A nanobody against a KTSC domain-containing protein

The surface that the binder covers on this KTSC domain-containing protein is a patch of beta strands and their adjoining loops, where polar and charged side chains lie among hydrophobic ones. The binder is a nanobody of 124 residues, numbered sequentially along its chain, as is the target. Every structure and outcome here is a computer prediction, and none has been measured.

Target sequence: MGTVLTVTFCKYNTSTRYLKIFYNNGLAELYHPVPEFIYNNLLRSHDKAAFVQKYLEYDLHFNKVSLRP

Starting design: QVQLQESGGGLVQTGGSLRLSCKASGRTSNIPFTAWSRQAPGKQREFVASISWSGSRTYYSGSVKGRFTVSRDNAKETVYLQMNDLKPEDSAVYYCAALVLEYPGGYRDVNEYWGRGTQVTVSS

Predicted structure:
């Protein structure tokens, strides 16, 4: 539980395309500007944390802003 | 705490060009992104383009890619949207938004500040 990073929820704004990802460890990240179809694929994914790491961080050039302390 | 003012809208014929400006004032430090969105009557506001603080990263919606170019002049605290090959479907109120990193309630978050918009009308 505390050792496995999981996404607890996310918030997406279609007009600005920012995507906030909240994790079970209390941290959150914002990615911008995520196209809506990528967000929809995240919602369908079996492992959302792995999806974020592979597609939002490694494969794509979305900017990341760390939220929360 | 950030104020945005769009300008440069107007009436133009199909195939024409316009250049929009978005001037930021107030607490303008720490604005990692500025975005352009648009809203046509009866439709939801939609993403058009965005640009990073440095200007090195730009993004476009599919409907405007190749026709619109976003740029910035940090000395003037202004972001531009060059719109070429305009179509009637581009008619909308164009808004700029600053995505500002702030500490609301003691937690680091991104807040949106929006301008009042500028009307772009593309006639046949």
């Amino acid at each position: 539980m505390g050792t496995v990073l999981t996404v607890t929820f996310c918030k997406y704004n279609t007009s600005t395309r920012y995507l906030k990802i909240f994790y079970n460890n209390g941290l959150a990240e914002l990615y911008h500007p995520v196209p809506e179809f990528i967000y929809n694929n995240l919602l369908r994914s079996h492992d959302k944390a792995a999806f974020v790491q592979k597609y939002l961080e490694y494969d794509l050039h979305f900017n990341k802003v760390s939220l929360r302390p | 705490q950030v104020q945005l003012q769009e300008s440069g809208g107007g009436l133009v014929q199909t195939g024409g060009s316009l250049r929009l400006s978005c001037k930021a004032s107030g607490r303008t430090s720490n604005i990692p992104f500025t975005a352009w969105s648009r809203q046509a009557p009866g439709k939801q506001r939609e993403f058009v383009a965005s640009i990073s603080w440095s200007g090195s990263r730009t993004y476009y919606s599919g409907s405007v890619k190749g026709r619109f170019t976003v740029s910035r002049d940090n000395a003037k605290e202004t972001v531009y949207l060059q719109m070429n090959d305009l179509k009637p479907e581009d008619s909308a109120v164009y808004y700029c938004a600053a995505l500002v990193l702030e500490y609301p309630g003691g937690y680091r978050d991104v807040n949106e500040y929006w301008g009042r918009g500028t009307q772009v009308t593309v006639s046949s």

In the starting model, the binder's CDR3 reaches from target N13 and Y18 across K20 and L30 to the strand ending at R68. CDR1 and CDR2 meet target H32, P33 and N63, while framework residues cover target S15 to R17. Each step alters the incumbent, the best design so far, and is compared with it. Substitutions are always in the binder.

Step 1, R57F+V110N, is strongly disfavored by the calculation. In CDR2, R57 hydrogen bonds to target N63 and the backbone of target H61, and in CDR3, V110 rests on target L30. The variant has no reliable placement. Phenylalanine cannot make those bonds and asparagine is a poor partner for leucine, so either could be responsible.

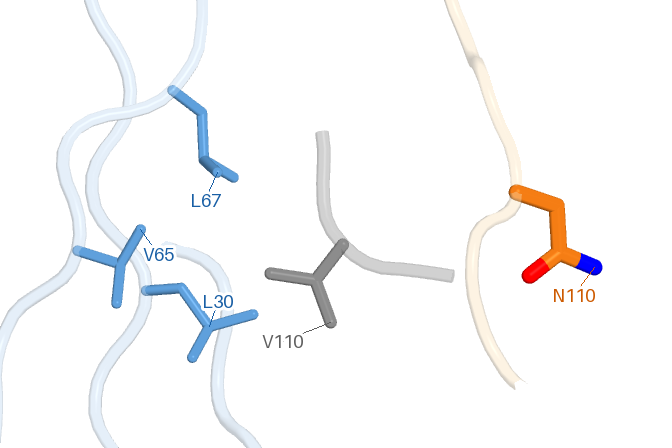
V110N overlaid on the earlier pose near target L30, V65 and L67, with the old side chain gray, the new one orange and target residues blue. Dashes in these pictures mark polar contacts in a single prediction; the text follows the consensus of the predictions, so the two can differ.

Step 2 tries S50N+R108W, and the calculation strongly disfavors it. S50 in CDR2 hydrogen bonds to target H32. R108 in CDR3 lies against target L67 and R68 and bonds to the backbone of S66 and R68. With both replaced, no dependable pose emerges, and the two effects cannot be separated.

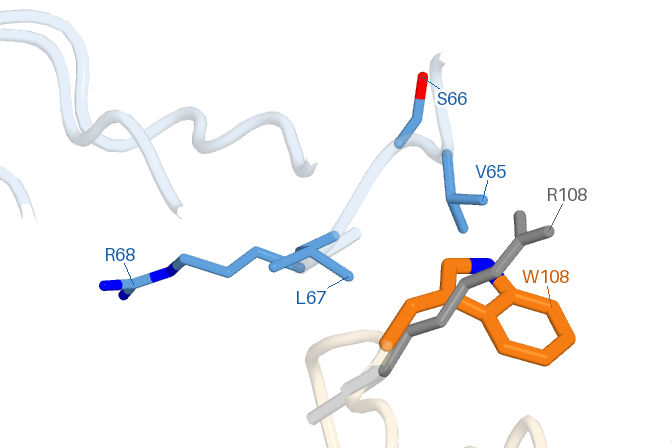
R108W overlaid on the earlier pose, beside target V65 to R68.

In step 3, S50Y alone is heavily disfavored. A small hydroxyl group bonded to target H32 gives way to a large ring, and the binder's position becomes uncertain. The site may lack room for an aromatic side chain.

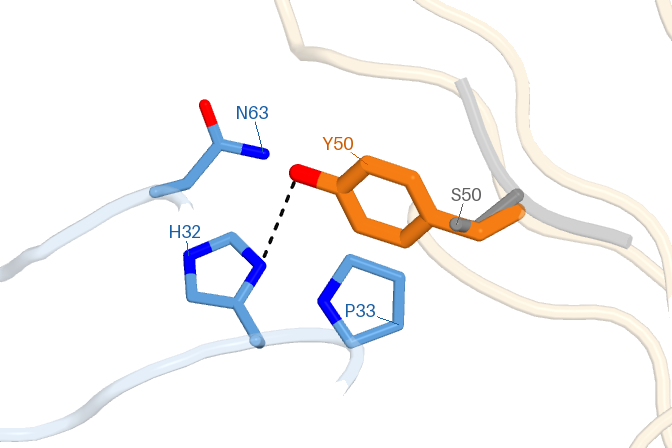
S50Y with target H32, P33 and N63.

The calculation disfavors step 4, R57K+R108S. Lysine keeps the charge that R57 brings near target N63, whereas serine removes most of the side chain lying along target L67 and R68. The pose is too uncertain to show which matters.

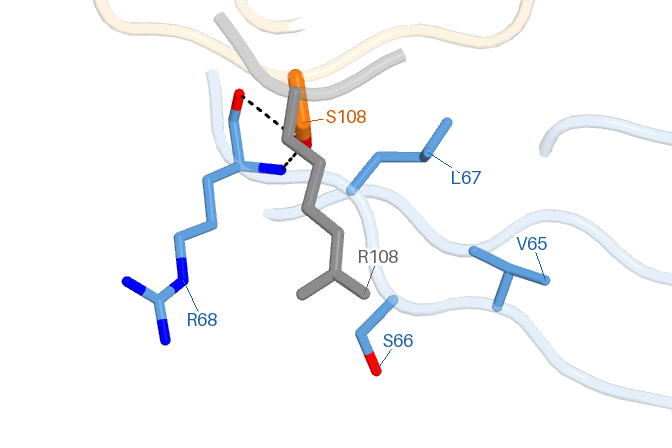
R108S beside target V65 to R68.

Step 5, R108K, leaves the calculation essentially indifferent, and the incumbent stays. Lysine keeps the hydrogen bonds to the backbone of target S66 and R68 but loses the packing on L67 and R68. That packing appears dispensable, at least with a long, positive side chain in place.

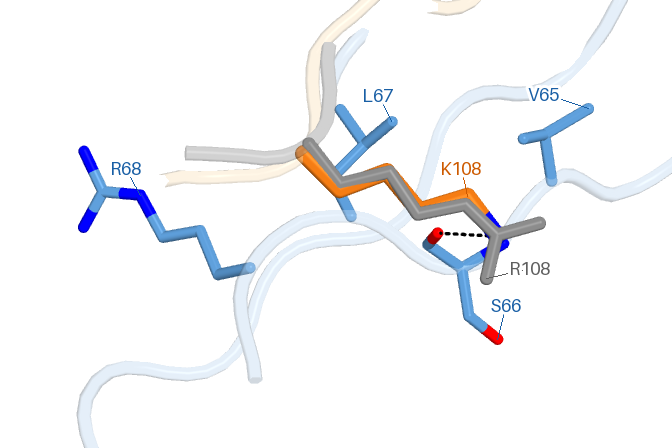
R108K beside target V65 to R68.

R108H, in step 6, is disfavored. No trustworthy pose remains to compare with arginine's hold on target S66 to R68. Histidine is shorter, stiffer and mostly neutral, and so probably a poorer stand-in than lysine.

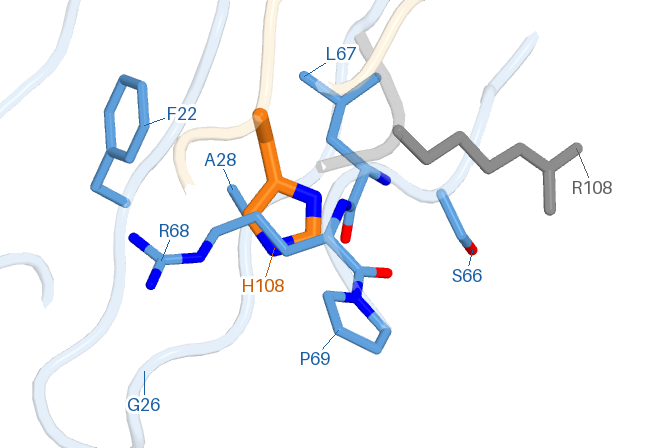
R108H overlaid on the earlier pose, with target F22, G26, A28 and S66 to P69.

Step 7, P32Y, is favored by the calculation. The CDR1 proline has no consistent contact, while tyrosine reaches target V65. Covering this hydrophobic side chain plausibly outweighs the loss of a hydrogen bond from binder E112 to target Y18, though removing proline may also relax the loop. The variant becomes the incumbent.

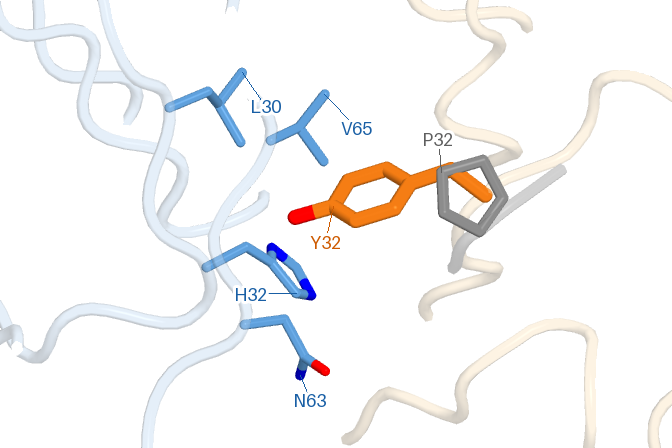
P32Y with target L30, H32, N63 and V65.

For step 8, R108E, the calculation prefers the incumbent. There R108 now makes only a main-chain hydrogen bond with target R68. Glutamate keeps it, adds another to the same backbone and packs on target L67. The contacts do not explain the decline, and an opposite charge near an arginine is evidently no guarantee of improvement.

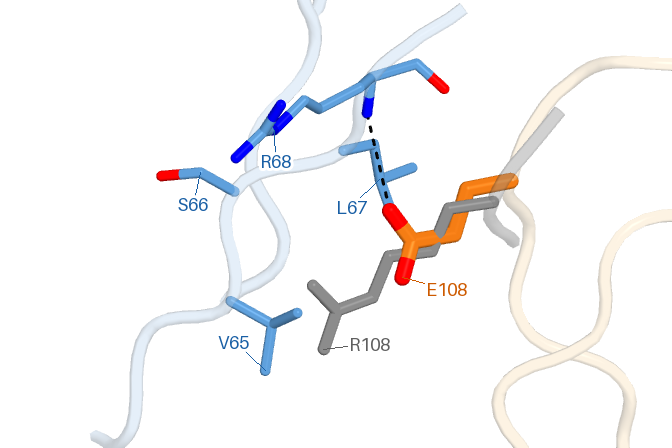
R108E beside target V65 to R68.

Step 9 combines Y32F+R108A and is strongly disfavored. Phenylalanine keeps the ring that covers target V65 but lacks the hydroxyl, and alanine strips the side chain beside target R68. The binder has no settled pose. Earlier results cast suspicion on position 108, without clearing position 32.

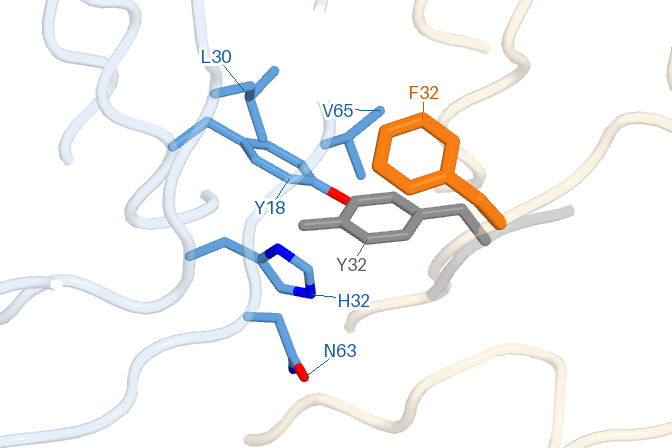
Y32F with target Y18, L30, H32, N63 and V65.

In step 10 the calculation favors R57K+P104M. R57, which by now only packs on target N63, becomes a lysine that hydrogen bonds to it. Position 104 in CDR3 makes no lasting contact as either residue. Elsewhere, binder L99 gains packing on target Y18, and binder Y59 loses its packing on N63. The new bond or a change in loop shape could explain the gain, and both substitutions are carried forward.

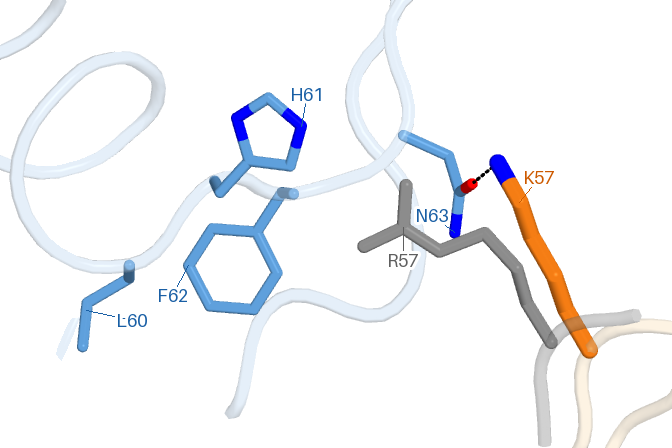
R57K with target L60 to N63.

Step 11, V110A+E112V, is sharply disfavored. V110 packs on target L30 and bonds through its backbone to K20, while E112, also in CDR3, bonds to target N13 and T16 and lies on Y18. The variant cannot be placed with confidence, perhaps because it shrinks a hydrophobic contact and removes a polar anchor at once.

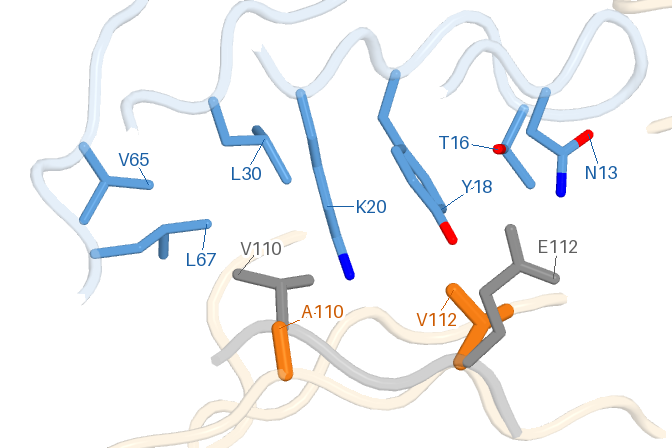
V110A+E112V overlaid on the earlier pose, with target N13, T16, Y18, K20 and L30.

The calculation comes down strongly against step 12, F33V+A97G. In CDR1, F33 spans target H32 and N63, but valine reaches only H32. In CDR3, glycine loses the faint contact of A97 with target T16. Binder S37, S50 and K57 also lose their hydrogen bonds to target S15, H32 and N63, respectively, suggesting that the smaller residues loosen a wide area.

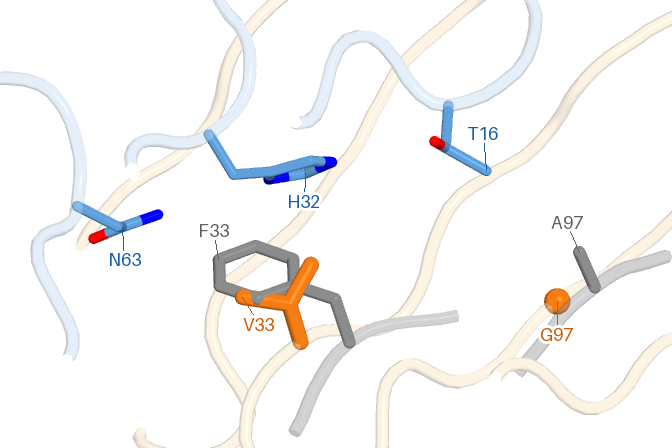
F33V+A97G with target T16, H32 and N63.

Y32L+A97R, step 13, is also strongly disfavored, and it yields no credible pose. Leucine replaces the ring on target V65, and arginine puts a long, charged chain where alanine just grazes target T16. Lost coverage and crowding are both plausible causes.

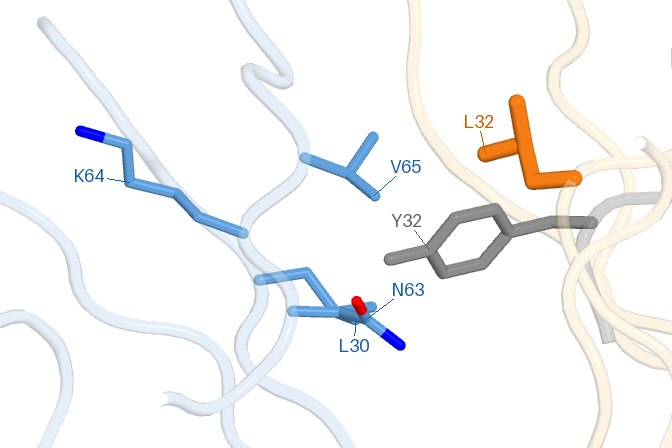
Y32L with target L30 and N63 to V65.

Step 14 makes Y59L+L101M, which the calculation disfavors. In CDR2, leucine keeps the contact of Y59 with target P33 and adds R17 and P35, but cannot hydrogen bond to N63. In CDR3, methionine turns a light touch on target V65 into packing on V65 and L67. Other contacts shift both ways, with binder F33, R45 and F47 each losing one. The added packing seems not to repay the losses.

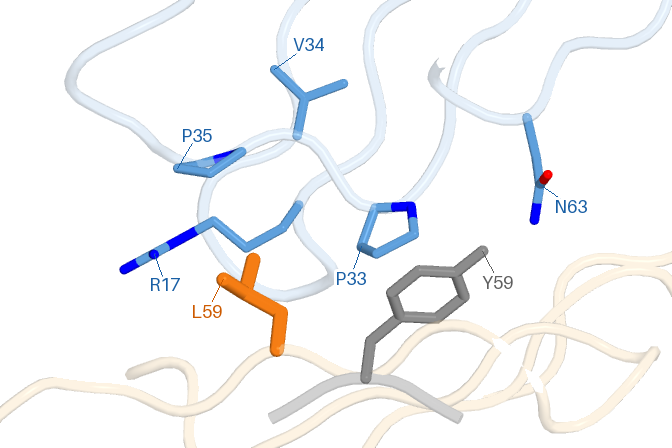
Y59L with target R17, P33 to P35 and N63.

At step 15, G106F+Y107R is favored. In CDR3, G106 only brushes target P69, whereas F106 bonds through its backbone to target R68. Position 107 trades tyrosine's packing on R68 for slight contact with R68 and P69. Since the new bond uses the main chain, a better loop conformation may be the reason. Both substitutions join the incumbent.

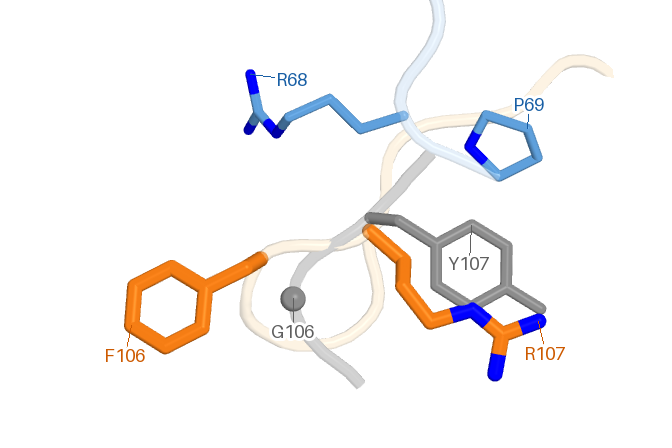
G106F+Y107R with target R68 and P69.

Step 16, L101F+R108G, is heavily disfavored by the calculation. Phenylalanine packs on target V65 and L67, which leucine hardly reaches. Glycine relieves the like-charge approach of R108 to target R68, but loses the hydrogen bonds to the backbone of S66 and R68. Losing those bonds may loosen the loop, though the new ring could also contribute.

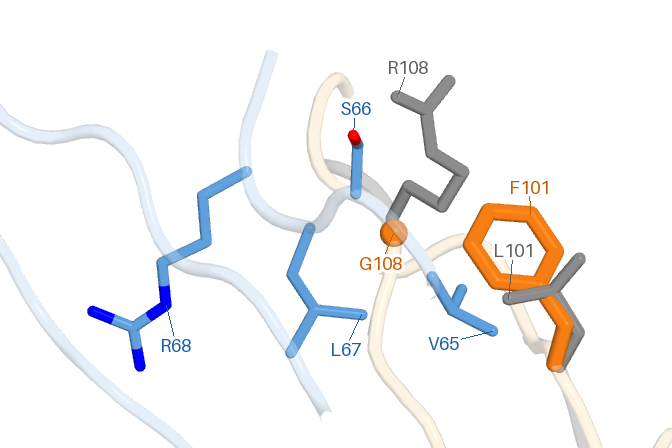
L101F+R108G beside target V65 to R68.

The calculation strongly disfavors Y59Q+D109G in step 17. Y59 covers target P33 and bonds to N63, and D109 in CDR3 forms a salt bridge with target K20. Removing both the ring and the charge leaves no reliable pose, so their separate worth is unknown.

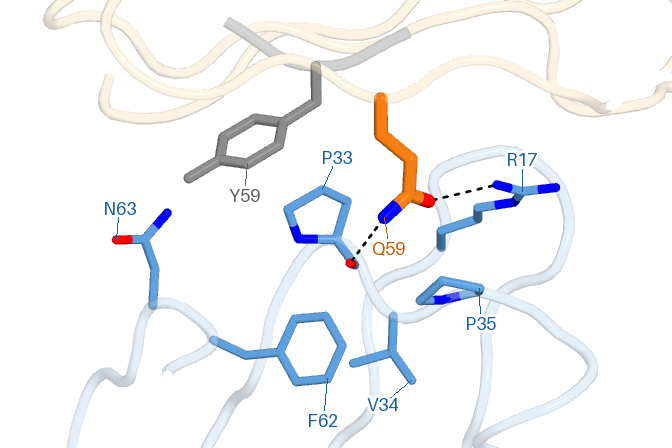
Y59Q with target R17, P33 to P35, F62 and N63.

Step 18, the single substitution L99A, is strongly disfavored. L99 in CDR3 sits against target Y18 and H32. With alanine the binder adopts a different pose, in which this residue meets target F37 and I38. The leucine's bulk apparently helps hold the binder on its original site.

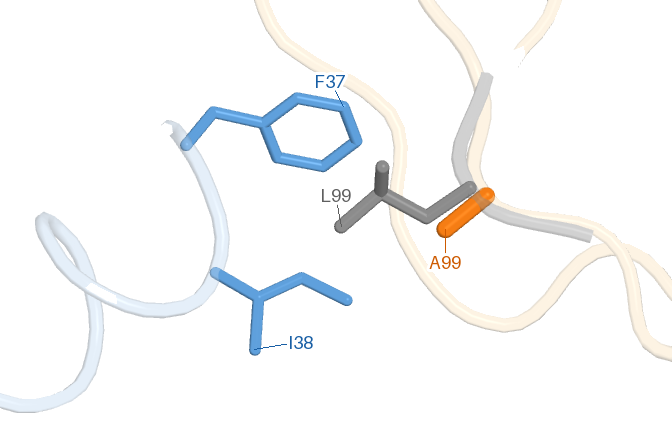
L99A with target F37 and I38, the earlier binder overlaid on the new pose.

Step 19 brings S50E+L101Q, and the calculation favors it. Glutamate keeps serine's hydrogen bond to target H32 and also packs on P33, so a longer, flexible chain fits where tyrosine did not. Glutamine at 101, like leucine, only skims target V65. Binder Y32 gains a hydrogen bond and packing with target H32, and binder R45 gains a backbone bond to target S15. Binder F33, L99 and E112 lose contacts with target N63, H32 and T16, respectively. Better polar pairing around H32 may explain the gain, but neither substitution is tested alone. Both are kept.

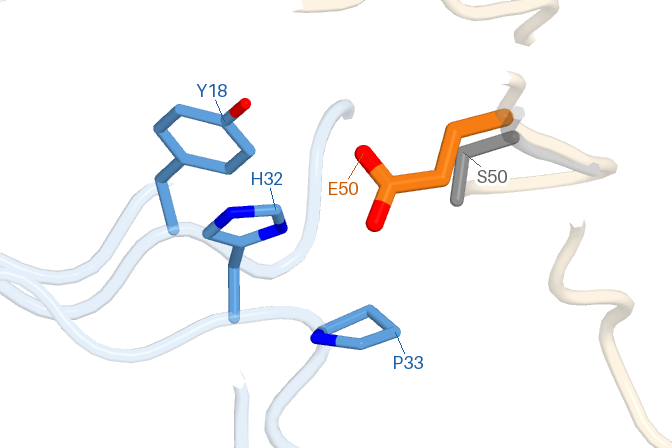
S50E with target Y18, H32 and P33.

The best design overall is therefore the starting nanobody with P32Y+S50E+R57K+L101Q+P104M+G106F+Y107R. The calculation favors it strongly over the start and models its interface with confidence.

Final design: QVQLQESGGGLVQTGGSLRLSCKASGRTSNIYFTAWSRQAPGKQREFVAEISWSGSKTYYSGSVKGRFTVSRDNAKETVYLQMNDLKPEDSAVYYCAALVQEYMGFRRDVNEYWGRGTQVTVSS

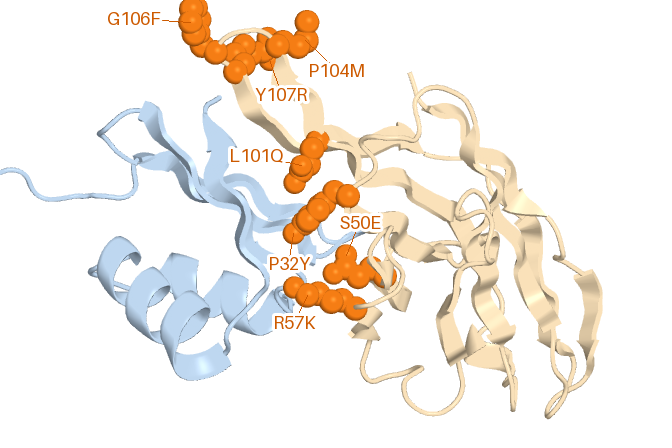
The whole final complex, with the target pale blue, the binder pale orange and side chains that differ from the start as orange spheres.

For this target, the predictions favor a binder that surrounds target H32 with aromatic residues at 32 and 33 and a hydrogen-bonding partner such as glutamate at 50, with the tyrosine at 32 also covering target V65. They favor leucine at 99 against target Y18, and arginine or lysine at 108, where the loop bonds to the backbone of target S66 and R68. The favored design also offers binder K57 and Y59 to target N63, D109 to K20, V110 to L30 and E112 to N13, although these positions are tested only in pairs. Its unchanged framework residues S37, R45, F47 and W114 cover target T14 to R17.

The predictions argue against tyrosine at 50, alanine at 99, and histidine or glutamate at 108. Pairs that shrink side chains at established contacts also fare poorly, and extra hydrophobic packing at 101 does not rescue either variant that carries it.